Mutations in a minibinder against the FDX-ACB domain of phenylalanine-tRNA ligase

The binder covered a surface where strands bearing charged and aromatic side chains lie beside a helix and the end of the target chain. The target was the FDX-ACB domain of the phenylalanine-tRNA ligase beta subunit from Mesorhizobium japonicum. Nothing was measured experimentally; all structures and binding effects are computational predictions.

Target sequence: SAFQAVKRDFAFVVDKAVEAGTLVRAALAADKKLITAVSVFDIFEGASLGADKKSIAIEVSIQPVEKTLTDEDFEALAKRVVENVGKQTGGVLR

Starting 65-residue binder: DWRDYDFEPDADGDVVRVVARASGERYRFEREDGWIDYLDSRGRPVPDEIRDALRRAFVEWRRAQ

Here is the predicted structure of the unmutated complex.
């Protein structure tokens, strides 16, 4: 592709029972054209999050196809990721 | 290594100020519109290799606290 790949990070708070793979699949499915990979780089559990919660941090790889993405495009993409992760896992932005 | 940096999270957790101890170079992590941005002192995104190093160091630092 003539367009530079972009990487962006998210962190979500989920119930400890939520498998990281489920969250990864939800993020990946949020935009099958633009999102090419999702990987976990941190799982954190601590008193600050609450007794039954954990934080999962992911790196989202984005490959523009037809144009350079604007800030508005990234904002819309972020909303789709947050929405789909929330629906599939109950996760909320940290 | 996380000991090469000073990390100073703000009270709200939206910003983390970072200083590389040896060089004095300053960075900033920000949460904005769902993303976590890794920025240099001028507010520009850092190169991937610097981002990866800063991110790894911060994760280790937080766990050591």
């Amino acid at each position: 592709s003539a367009f530079q790949a972009v990487k962006r990070d998210f962190a979500f708070v989920v119930d400890k029972a939520v498998e990281a793979g489920t969250l990864v699949r939800a993020a990946l499915a949020a935009d099958k054209k633009l999102i090419t990979a999702v990987s976990v780089f941190d799982i954190f559990e601590g008193a600050s999050l609450g007794a039954d919660k954990k934080s999962i941090a992911i790196e989202v790889s984005i490959q523009p196809v037809e144009k350079t993405l604007t800030d508005e495009d990234f904002e819309a993409l972020a909303k789709r990721v947050v929405e789909n992760v929330g629906k599939q896992t109950g996760g909320v932005l940290r | 290594d996380w000991r090469d940096y000073d990390f100073e999270p703000d009270a709200d957790g939206d910003v983390v100020r970072v200083v590389a101890r040896a060089s004095g170079e300053r960075y900033r992590f920000e949460r904005e519109d769902g993303w976590i941005d890794y920025l240099d002192s001028r507010g520009r995104p850092v190169p991937d290799e610097i981002r990866d190093a800063l991110r790894r160091a911060f994760v280790e630092w937080r766990r050591a606290q």

The binder's fourth strand paired with the target through backbone hydrogen bonding between Ile36 and target Asp9. Binder Trp35 lay against target Arg8, Phe10, Ile62, Phe74 and Ala78, while arginines on the binder's helix formed salt bridges with target Asp9, Asp42 and Glu59. Each mutant was made from, and compared with, the best design so far, called the baseline. Residues below are the binder's unless assigned to the target.

G13E with R62W made the binder bind worse in the prediction. Position 13 stayed off the interface. Arg62 had paired with target Asp42 and rested on target Phe44, whereas the uncharged Trp62 only grazed target Arg94. These losses may have outweighed salt bridges gained elsewhere, though neither mutation was tested alone.

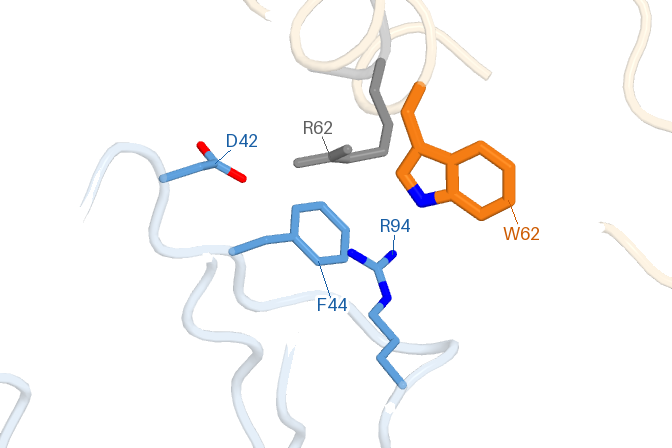
R62W near target Asp42, Phe44 and Arg94, with the old side chain gray, the new one orange and target residues blue. Dashes in these pictures mark polar contacts in a single prediction; the discussion ignores those that don't recur across predictions.

With D48N, R55K and R62A in place, the binder was predicted to fall far below the baseline. It could not be placed reliably on the target. Asp48 had made no steady contact, but Arg55 had bridged target Asp9 and Glu59, and Arg62 target Asp42, so disrupted charge pairing is a plausible cause.

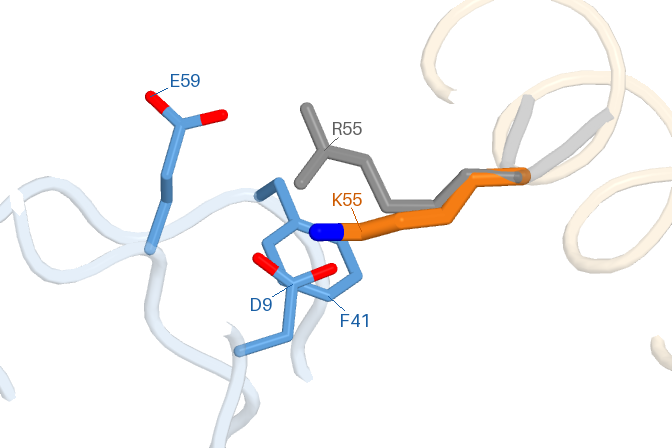
R55K, overlaid on the earlier pose, with target Asp9, Phe41 and Glu59.

The combination of I36V, R51F and D52S appeared strongly unfavorable to modelled binding, and its position on the target was uncertain. Valine shortened a side chain that had touched target Asp9 and Phe10, and phenylalanine could not replace the Arg51 salt bridge to target Glu59. Any relief of repulsion between Asp52 and that glutamate evidently did not compensate.

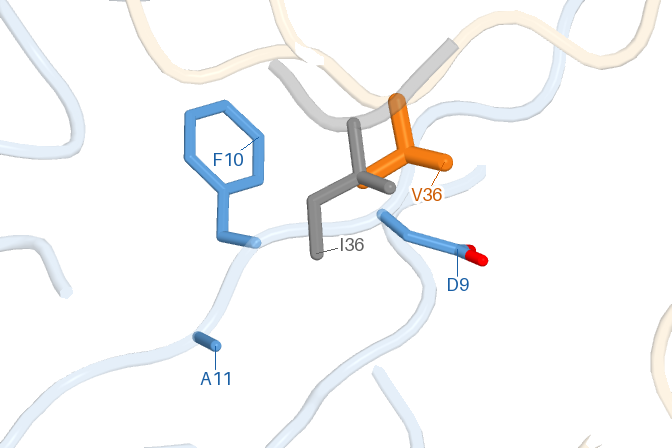
I36V with target Asp9, Phe10 and Ala11.

Predicted affinity for Y38R showed a large decline from the baseline, with no dependable binding arrangement. Tyr38 had both lain against target Asp9 and hydrogen-bonded to it. An opposite charge was apparently no substitute for the rigid ring and its hydroxyl.

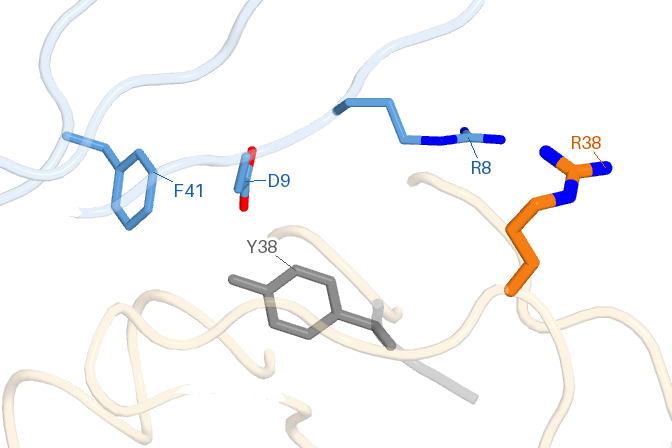
Y38R, overlaid on the earlier pose, with target Arg8, Asp9 and Phe41.

In silico, the affinity of the R31E, D37P and R62N mutant dropped steeply, and its placement was unresolved. Arg31 had been near target Arg94, Asp37 had brushed target Arg8, and Arg62 had paired with target Asp42. Besides the altered charges, proline may have distorted the pairing strand.

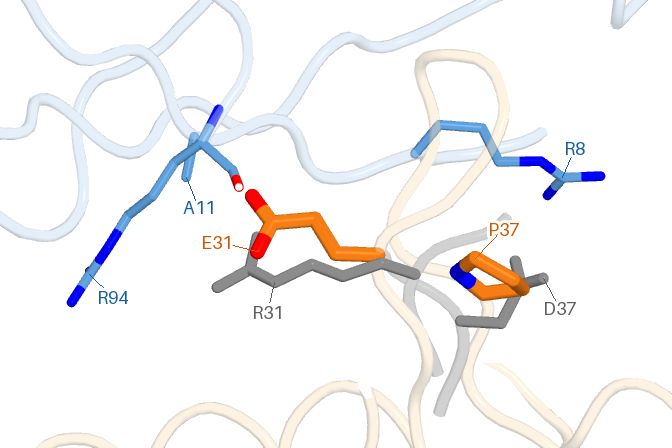
R31E and D37P with target Arg8, Ala11 and Arg94.

E8R, I36L and V59L together weakened predicted binding. Position 8 remained out of contact. Leu36 kept the backbone pairing but no longer touched target Phe10. The larger Leu59 reached target Phe41 as well as Asp42, while Arg63 lost its salt bridge to that aspartate, possibly through crowding.

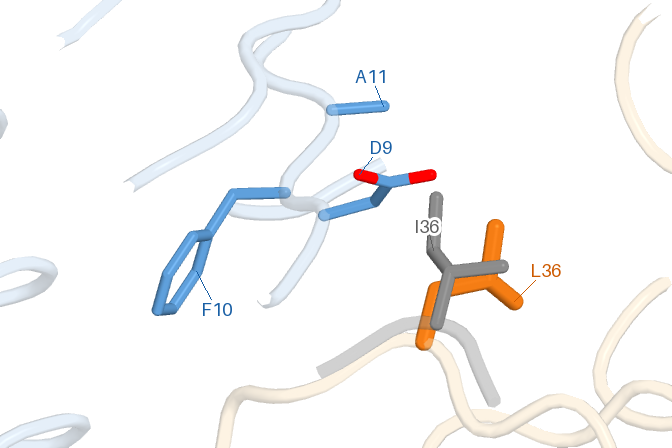
I36L with target Asp9, Phe10 and Ala11.

Carrying G34I, D48Q and R63K, the binder greatly underperformed the baseline in the model and found no convincing orientation. Gly34 had lightly touched target Asp9, Phe10 and Leu93, where a branched side chain may not fit. Lysine may also have disturbed the bonds from Arg63 to target Asp42 and the Ile43 backbone.

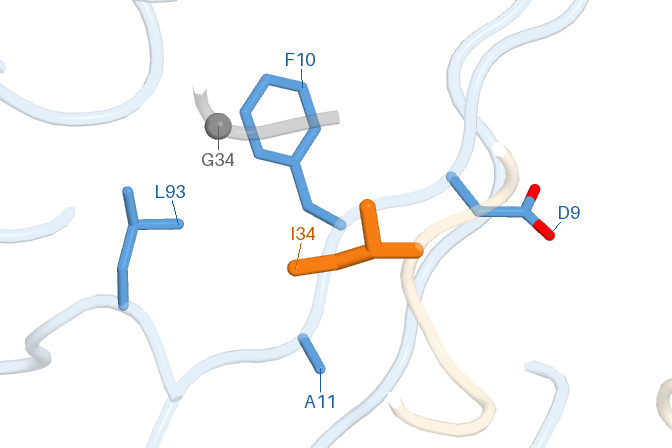
G34I, overlaid on the earlier pose, with target Asp9, Phe10, Ala11 and Leu93.

W2F, D33Y and R62W together appeared highly favorable to predicted binding, and this mutant became the baseline. Tyr33 kept the contact with target Glu75 while removing a like-charge pairing. Trp62 gave up the salt bridge to target Asp42 but this time lay against target Phe44 and Arg94, and Asp37 gained a salt bridge to target Arg8. Position 2 made no steady contact. Since R62W had earlier accompanied a decline, relief of repulsion at position 33 is an attractive but unproven explanation.

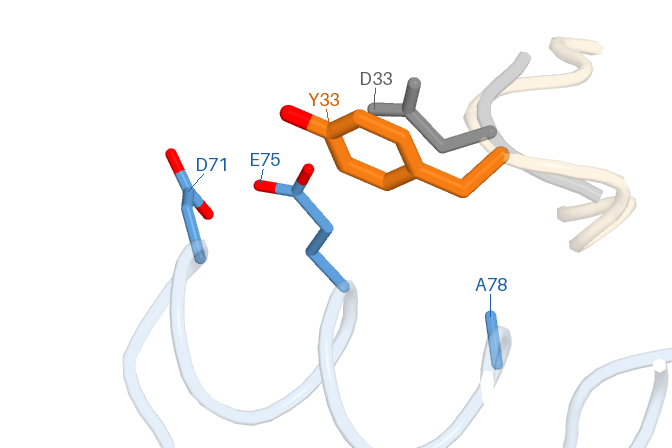
D33Y with target Asp71, Glu75 and Ala78.

For Y38E, computed affinity fell far short of the new baseline. Glu38 touched target Val6 in place of the tyrosine's hydrogen bond and packing with target Asp9, whose negative charge probably repelled it.

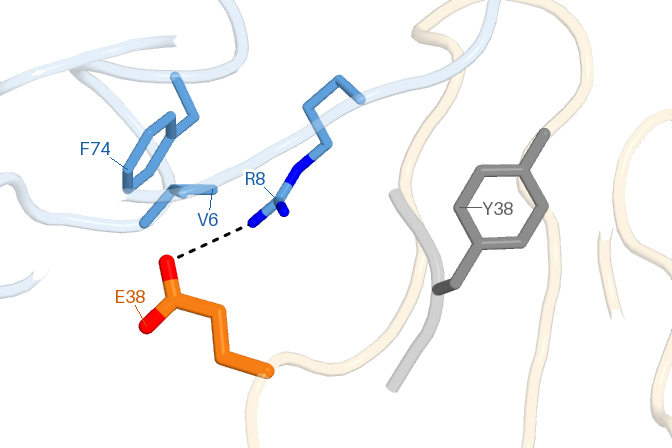
Y38E, with the old binder overlaid on the new pose, near target Val6, Arg8 and Phe74.

The D37H mutant's modelled affinity declined relative to the baseline. Histidine still rested against target Arg8 but lost the salt bridge, suggesting that the negative charge mattered beyond simple contact.

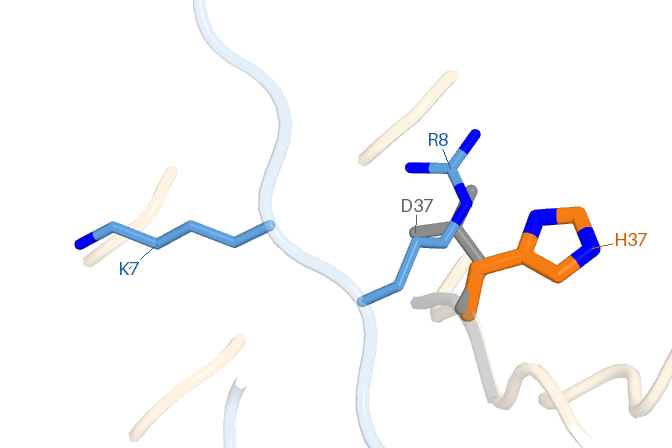
D37H with target Lys7 and Arg8.

D48N with V59A was predicted to make the binder bind worse. In this baseline Asp48 formed a salt bridge with target Lys7, which the neutral Asn48 hardly reached. The small Ala59 retained little of valine's contact with target Asp42, and Arg51 also came away from target Lys7. Either mutation could have been responsible.

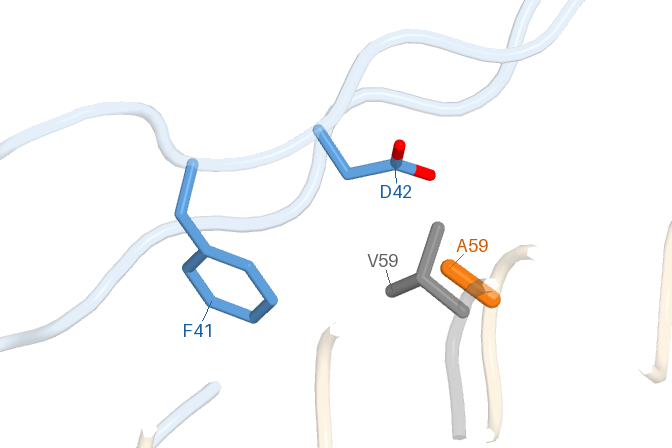
V59A with target Phe41 and Asp42.

With R31M in place, predicted binding was much poorer than the baseline's. Arg31 had donated a hydrogen bond to the backbone of target Arg94, the last residue of the sequence. Methionine has no side-chain donor and made no lasting contact, which suggests that this bond was an important anchor.

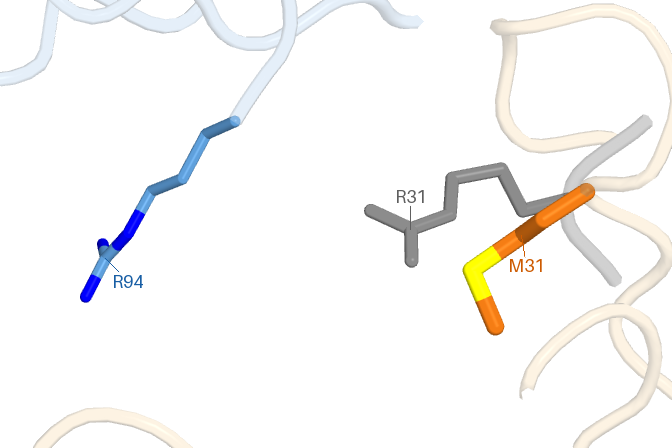
R31M with target Arg94.

W35M seemed favorable to computed binding and was carried forward. Met35 kept contact with target Arg8, Phe10, Phe74 and Ala78, but lost target Val60, Ile62 and Leu77 and a hydrogen bond to the target Phe74 backbone. A flexible side chain may fit this largely hydrophobic site with less strain, but the contacts alone do not explain the gain.

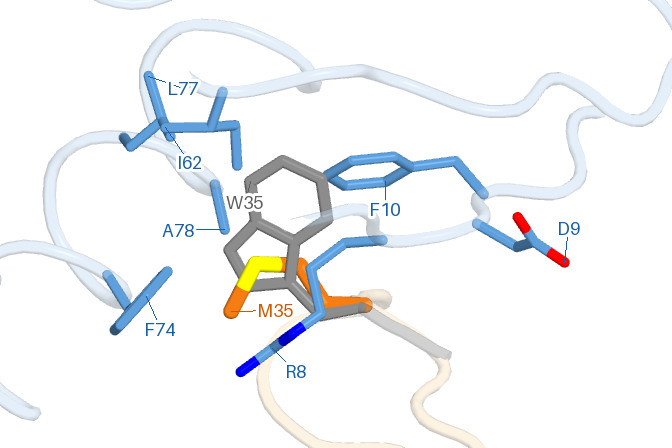
W35M with target residues including Arg8, Phe10, Ile62, Phe74, Leu77 and Ala78.

Expected affinity for R31H, I36E and R63K together declined sharply from the baseline. His31 lost the hydrogen bond to target Arg94. Glu36 kept the strand pairing and formed a salt bridge with that arginine, but put negative charge beside target Asp9. Lys63 still paired with target Asp42 but lost the bond to the target Ile43 backbone. Each change may have contributed.

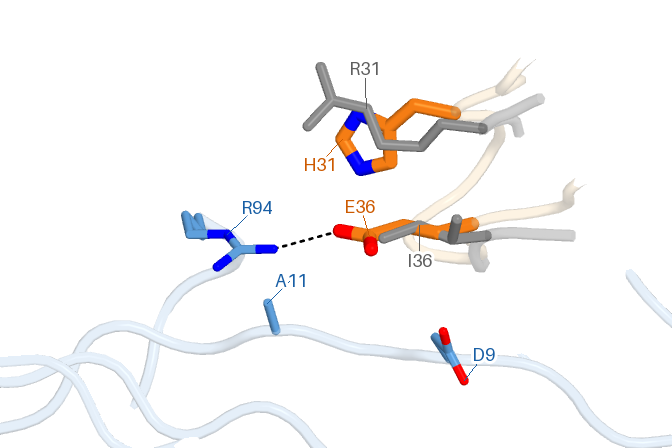
I36E and R31H with target Asp9, Ala11 and Arg94.

In silico, the Y38L and D48T mutant had lower affinity than the baseline. Neither new side chain held a steady contact, so the Tyr38 interactions with target Asp9 and the Asp48 salt bridge to target Lys7 were gone. The result was consistent with a preference for tyrosine at position 38.

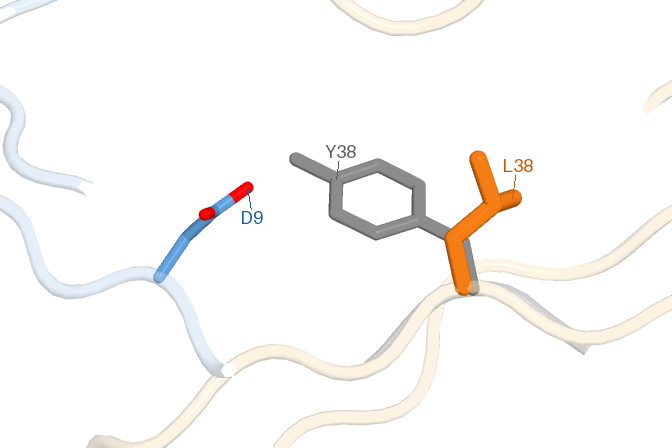
Y38L with target Asp9.

Y33Q, M35Y and R55M made predicted binding far worse, leaving no trustworthy model of the complex. The mutations removed the ring beside target Glu75, put a rigid, more polar side chain at the position facing target Phe10 and Phe74, and eliminated a charge that had bridged target Asp9 and Glu59. Their effects could not be separated.

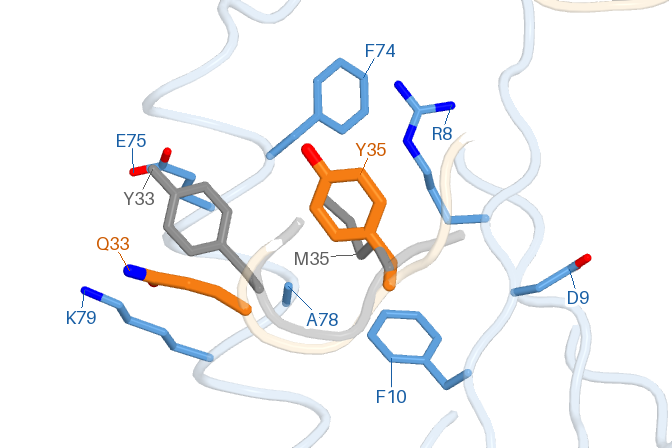
M35Y and Y33Q with target residues including Arg8, Phe10, Phe74, Glu75 and Ala78.

With F29I and E49A, the binder was predicted to outperform the baseline and replaced it. Neither position made steady target contact before or after. Elsewhere, Arg55 gained packing against target Glu59, Val59 against target Phe41 and Trp62 against target Ala11. Asp52 no longer sat near the like-charged target Glu59, and Asp48 lost its salt bridge to target Lys7. The benefit was presumably indirect, perhaps a resettling of the binder's helix.

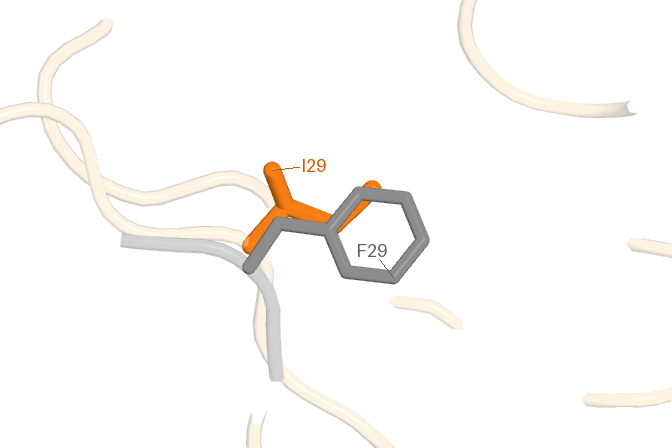
F29I, with no target residue close enough to be drawn.

G34I, placed alone in the baseline, appeared very unfavorable to modelled binding. Where glycine had only skimmed the target, isoleucine pressed against target Ala78, Lys79, Val82 and Leu93. The added contact did not help, suggesting that this loop needed glycine's small size or backbone freedom.

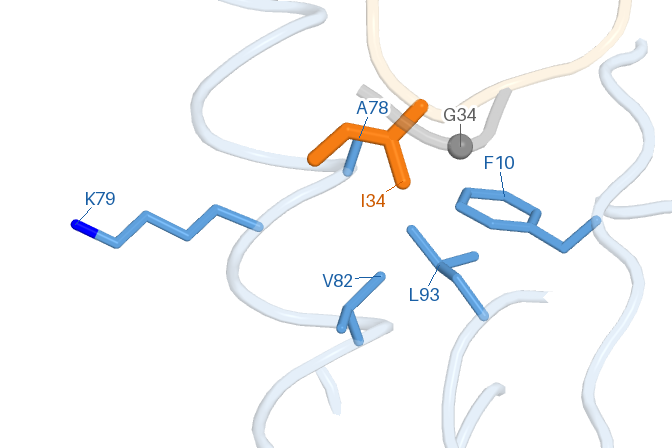
G34I with target Phe10, Ala78, Lys79, Val82 and Leu93.

The best design overall carried W2F, F29I, D33Y, W35M, E49A and R62W. It was predicted to bind far better than the starting binder, and its interface was modelled with confidence.

Final sequence: DFRDYDFEPDADGDVVRVVARASGERYRIEREYGMIDYLDSRGRPVPDAIRDALRRAFVEWWRAQ

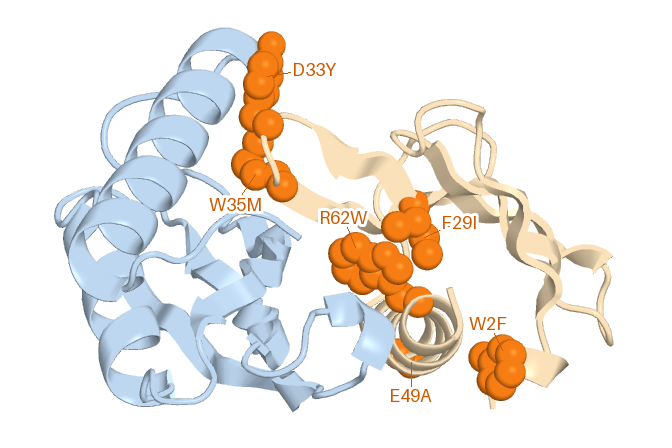
The final complex, with the target pale blue, the binder pale orange and side chains that differ from the start as orange spheres.

The predictions favored a binder strand paired with the target backbone at Asp9, carrying a flexible hydrophobic Met35 against target Phe10, Phe74 and Ala78, isoleucine at 36, an acidic residue at 37 for target Arg8, and Tyr38 for target Asp9. They also favored Arg31 for the backbone of target Arg94, and glycine at 34. On the less direct evidence of combined mutations, they supported arginines at 51, 55 and 63 facing target Asp9, Glu59 and Asp42, a neutral aromatic at 33 beside target Glu75, and a medium-sized valine at 59. Trp62 was favored only alongside W2F and D33Y. The changes to avoid were bulk at 34, replacement of Tyr38 or Arg31, loss of the negative charge at 37, and acidic side chains next to target Asp9.